The target was the thiamine biosynthesis protein ThiS from Aquificaceae.

Target sequence: MRIKVNGEYFDFEKPINILELIEFFGVKLRPVGLAVAINEDIVPKSKYQETFVKDGDCVEIIELVGGG

Starting nanobody, numbered sequentially like the target: QVQLVESGGGSVQAGGSLRLSCAASGQDIGDHPRGWFRQAPGKEREGVAALSPGYAATYYADSVKGRFTVSLDNAKNTVYLQMNSLKPEDTALYYCAAMEYPYGYINRPEEYAYWGQGTQVTVSA

Here is the predicted structure of the unmutated complex.
């Protein structure tokens, strides 16, 4: 399975949900300053664990960090 | 605590192949990501190929996709980079690296804690 994350391609040999995907990148789940979109559709945080990425998906992980 | 030793570099004509090896010793880093990075004169170090055993994930730079293959031999604790269809643009000092933690942006050199000394790859036209 090949997906694009923030403009760069990654290959995964097993199914991965959004919760696992952000863990893979070291991104912490938090209520503010985090958004994930699949093919331009925002995924609610409550759906991360049940939402799996598919081959060819374009994922955007958007983080707003509060000063360094 | 983790020592990385690259080998397999050298000179080759364009279109040729090389296989780099990187043996790890010291502390066991089992599922932690390993990556290959390169630096050409006057350029920044860039991610070439990387893998994360823990997430069954791989990364390839666009410039090497389809030509390079990264793999891991767990029994030997050795990561390989198979480089096929080499181009003069691939000329660089190639580094092996490993992460301290099992997660992070595996394509980013700043995410890596342990580094080898580098092995030179030179591709002539």

Every structure here, and every gain, loss or tie in binding, was a computational estimate rather than a measurement.

## Candidate 1: Y59I

We began in the binder's CDR2, where Y59 rested against the target's F10. For binding, Y59I was predicted to be very harmful. No reliable pose emerged, so we had no new contacts to inspect, but a branched isoleucine probably could not replace a flat ring against phenylalanine.

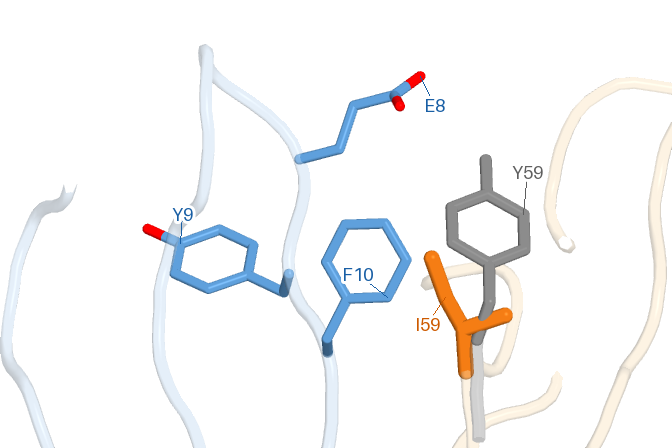
Y59I near target E8, Y9 and F10, with the old side chain gray, the new one orange and target residues blue. The close-ups each come from a single predicted structure, whose polar contacts are dashed; a bond that most other predictions lack is treated as absent in the text.

## Candidate 2: A57Y

Two positions back, the binder's A57 nestled against target F12 and F24. With A57Y, the predicted binding outlook was strongly negative. The complex could not be modelled with confidence. Perhaps a space that suited a methyl group had no room for tyrosine.

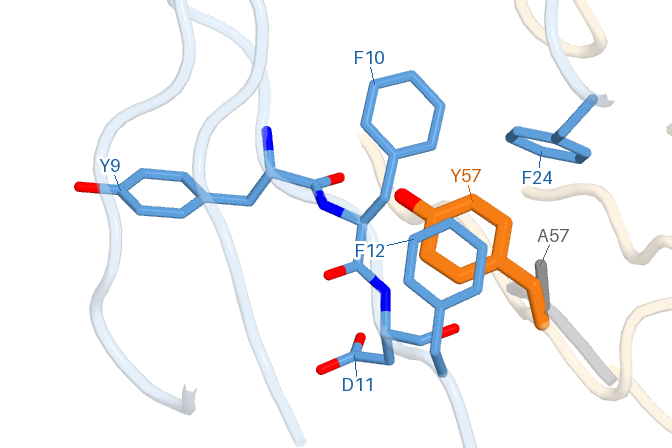
A57Y laid onto the parent's pose, with target Y9, F10, D11, F12 and F24.

## Candidate 3: G104S

Over in CDR3, G104 made a backbone-to-backbone hydrogen bond with target F24. The modelled grip of the G104S variant loosened sharply, and its placement became uncertain. Glycine allows close approaches and unusual backbone angles, and this bond may have needed either.

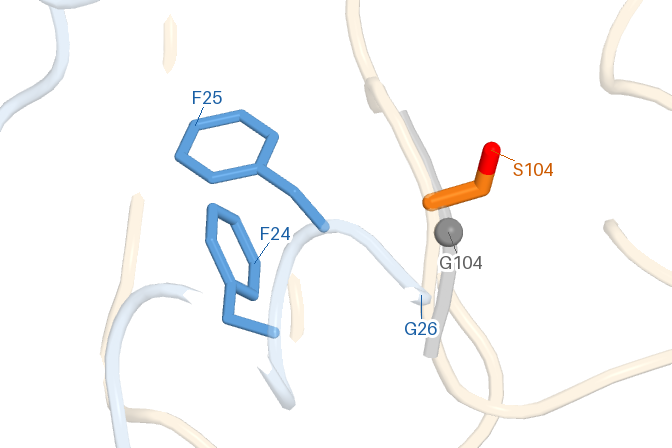
G104S beside target F24, F25 and G26.

## Candidate 4: T58F

Back in CDR2, T58 was hydrogen-bonded, backbone to backbone, with target D11. Upon T58F, the complex was predicted to form more readily, and this became the parent, the design on which further changes were made.

The backbone bond survived, and the new ring lay against target E13. Glutamate has a nonpolar stretch below its charged tip, and covering it plausibly supplied the gain.

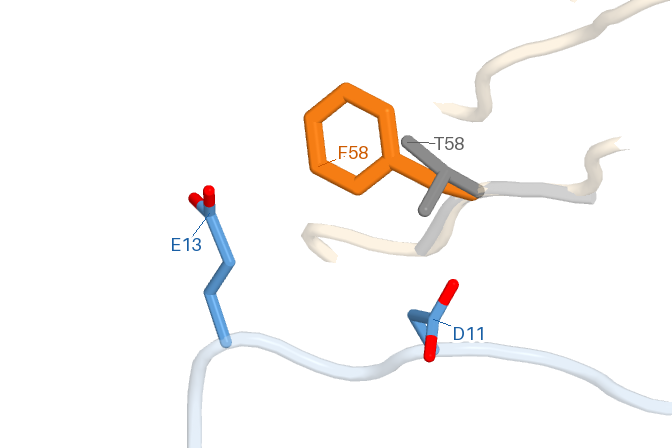
T58F with target D11 and E13.

## Candidate 5: S52F and A56K

Here were two CDR2 changes together. S52 touched target F24, while A56 bonded to the backbone of target E13 and leaned on K14. Grafting S52F and A56K onto the parent greatly loosened its predicted grip, leaving no dependable pose. Phenylalanine may have crowded F24, or lysine may have repelled K14; we could not separate the two.

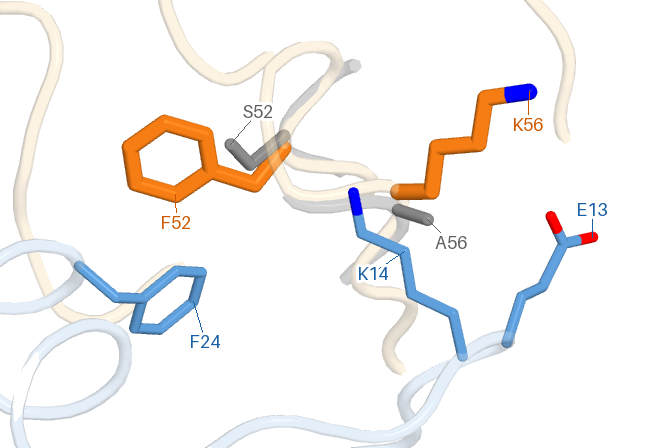
S52F and A56K near target E13, K14 and F24.

## Candidate 6: Y55L and Y105K

Next came two tyrosines: Y55 in CDR2 lay against target F24, and Y105 in CDR3 against target F25. The Y55L and Y105K variant was expected to engage the target far less strongly than the parent did. It had no convincing placement. Both changes removed a ring from beside a phenylalanine, so either could have been responsible.

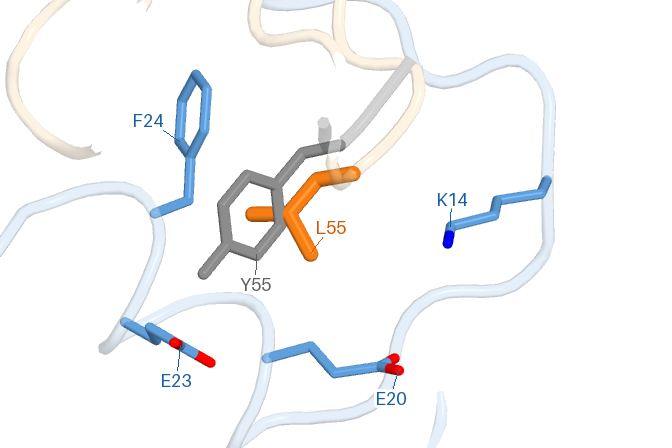
Y55L near target K14, E20, E23 and F24.

## Candidate 7: Y105S

Now Y105 alone was changed, trading the ring against target F25 for a small, polar serine. For predicted binding, Y105S was essentially inconsequential, and we kept the parent. Serine only grazed F25, which suggested that the tyrosine had contributed little. The previous loss therefore more likely came from Y55L or from the lysine itself.

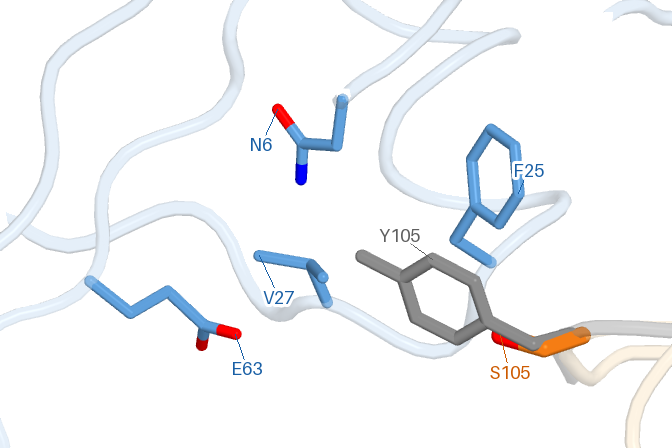
Y105S with target N6, F25, V27 and E63.

## Candidate 8: G54S and Y59L

In CDR2, G54 just brushed target K14, and Y59 lay on target F10. With G54S and Y59L, the computed binding outlook was decidedly negative, with no trustworthy pose. As with Y59I, an aliphatic side chain had replaced the ring, although losing glycine's flexibility could also have mattered.

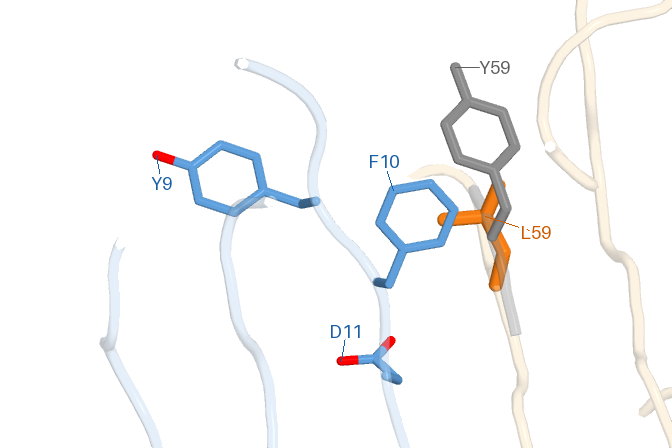
Y59L beside target Y9, F10 and D11.

## Candidate 9: S52V

We returned to the binder's S52, which touched target F24, this time changing it alone. The predicted grip of the S52V variant loosened drastically, and no clear binding arrangement emerged. Valine is only modestly larger, so the space may have been very tight, or the serine hydroxyl may have helped shape the loop.

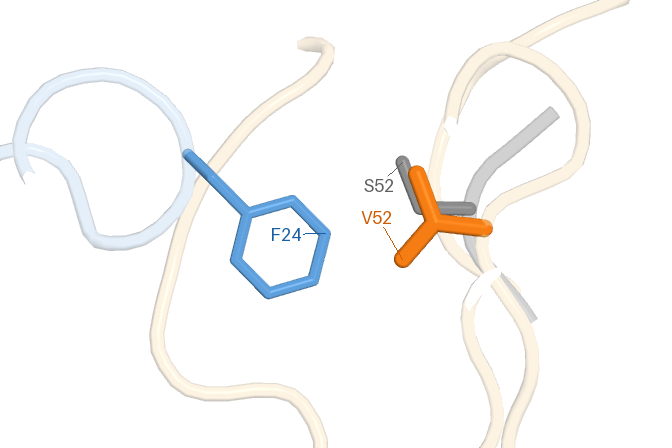
S52V next to target F24.

## Candidate 10: Y55E

The binder's Y55 was another neighbor of target F24. Upon Y55E, the complex was predicted to form much less readily, and its pose was unresolved. The likely cost was twofold: an aromatic contact disappeared, and a negative charge arrived near the target's helix bearing E20 and E23.

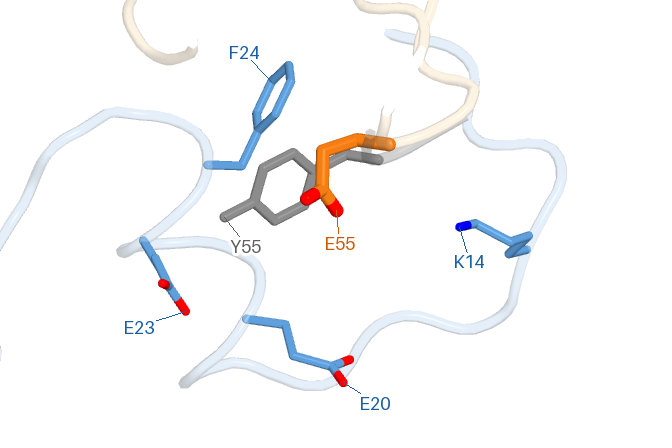
Y55E near target K14, E20, E23 and F24.

## Candidate 11: S52L

This candidate put leucine in place of the binder's S52, against target F24. Adding S52L to the parent severely weakened its modelled grip, and the binder could not be placed reliably. Valine, leucine and, in a pair, phenylalanine had now all fared badly here. Apparently a hydrophobic neighbor did not guarantee room for a larger hydrophobic side chain.

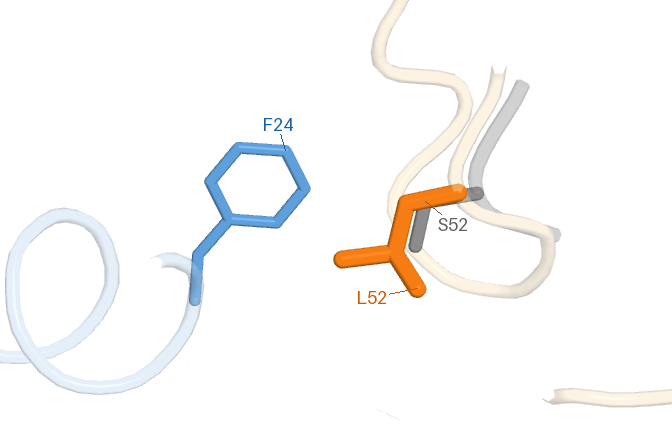
S52L next to target F24.

## Candidate 12: Y105W

In CDR3, Y105 still touched only target F25. The Y105W variant was predicted to engage the target more strongly than the parent did, and it became the new parent.

Tryptophan kept F25 and also reached target V5, N6 and F10. That offered a way to understand the serine result: tyrosine had little to lose, whereas the broader indole could span a largely hydrophobic patch.

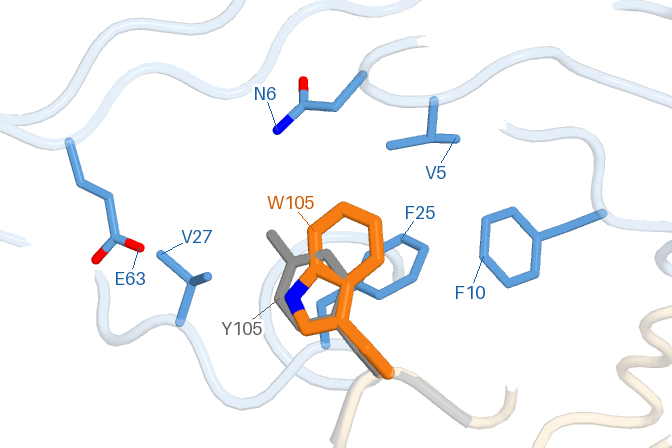
Y105W with target V5, N6, F10, F25, V27 and E63.

## Candidate 13: I106A

Next door, the binder's I106 sat against target F10 and F24. For binding, I106A was computed to be highly damaging. No credible pose remained. Trimming isoleucine to a methyl group probably left a gap between those aromatic rings.

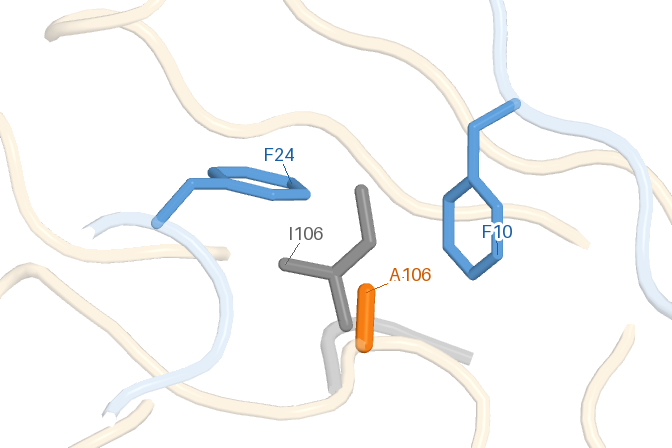
I106A with target F10 and F24.

## Candidate 14: Y101G and Y103H

Both changes fell in CDR3. Y101 had no consistent contact with the target, while Y103 lay against target F24 and G26. With Y101G and Y103H, the predicted binding outlook was positive, and we carried both forward.

G101 likewise made no steady contact. H103 kept F24 but touched E23 instead of G26. The smaller, polar ring may have suited that acidic neighbor, or glycine may have let the loop settle differently; neither change was tried alone.

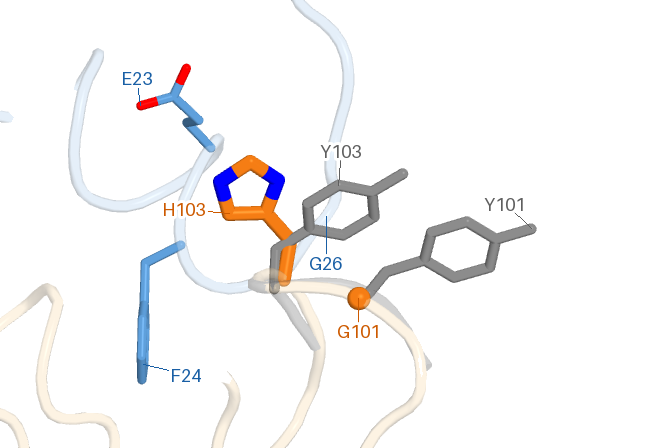
Y101G and Y103H, with target E23, F24 and G26.

## Candidate 15: F58T and W105Y

This pair restored two starting residues. In the parent, F58 bonded to the backbone of target D11 and covered E13, while W105 spanned target V5, N6, F10 and F25. The modelled grip of the F58T and W105Y variant loosened, so the parent stayed.

T58 kept only the backbone bond, and Y105 only F25. The binder's A56 picked up packing against E13, apparently too little to compensate. This agreed with the earlier gains from each larger ring.

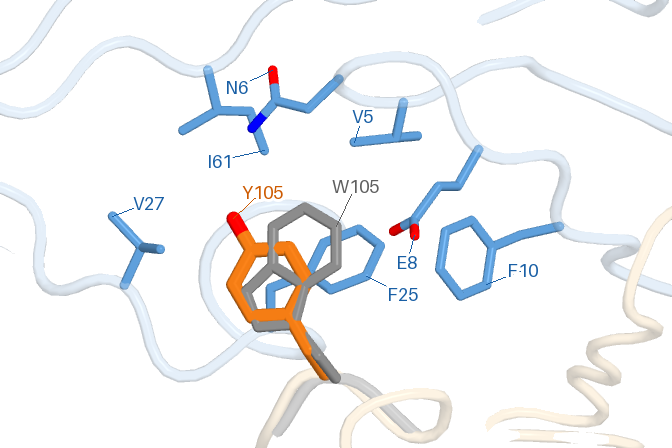
W105Y with target V5, N6, E8, F10, F25, V27 and I61.

## Candidate 16: Y55M and A56E

In the parent's CDR2, Y55 lay on target F24 and by now also hydrogen-bonded to E23. A56 bonded to the backbone of target E13 and touched K14. Upon Y55M and A56E, the complex was predicted to form less readily, and neither change was kept.

E56 preserved alanine's contacts and added a salt bridge to K14. But M55 lost E23 and F24, merely skimming E13, and the binder's N107 lost its hydrogen bond to target E8. Those losses seemed to outweigh the salt bridge, though the effect of A56E alone remained unknown.

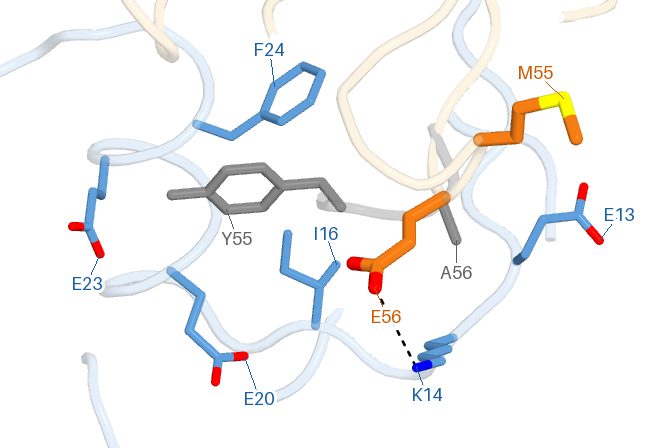
Y55M and A56E near target E13, K14, I16, E20, E23 and F24.

## What the target wanted

The best design was candidate 14, carrying T58F, Y101G, Y103H and Y105W. It was predicted to bind far better than the starting nanobody, with a confidently modelled interface.

Final sequence: QVQLVESGGGSVQAGGSLRLSCAASGQDIGDHPRGWFRQAPGKEREGVAALSPGYAAFYYADSVKGRFTVSLDNAKNTVYLQMNSLKPEDTALYYCAAMEGPHGWINRPEEYAYWGQGTQVTVSA

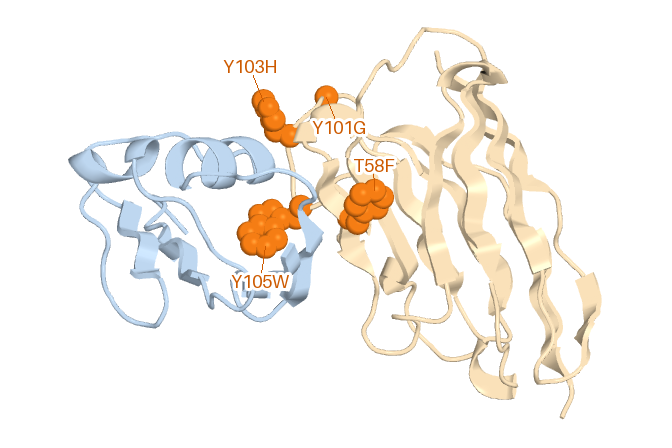
The final complex, with the target pale blue, the binder pale orange and the changed side chains as orange spheres.

So what did the predictions favor? Above all, close packing on the target's F10, F12, F24 and F25. On the binder, that meant tyrosines at 55 and 59, a bulky hydrophobic isoleucine at 106, and small residues at S52, A57 and G104. Backbone hydrogen bonds from binder positions 56, 58 and 104 held target E13, D11 and F24. The framework's K65 formed a salt bridge with target D11, despite lying near the like-charged R2, and N107 bonded to target E8, although neither binder residue was varied.

The predictions rewarded larger rings where more surface was within reach: phenylalanine at 58 against target E13, and tryptophan at 105 across target V5, N6, F10 and F25. They favored H103 and G101 as a pair. They argued against enlarging 52, 57 or 104, shrinking 106, or giving up the rings at 55 and 59, even when an accompanying change offered a new salt bridge.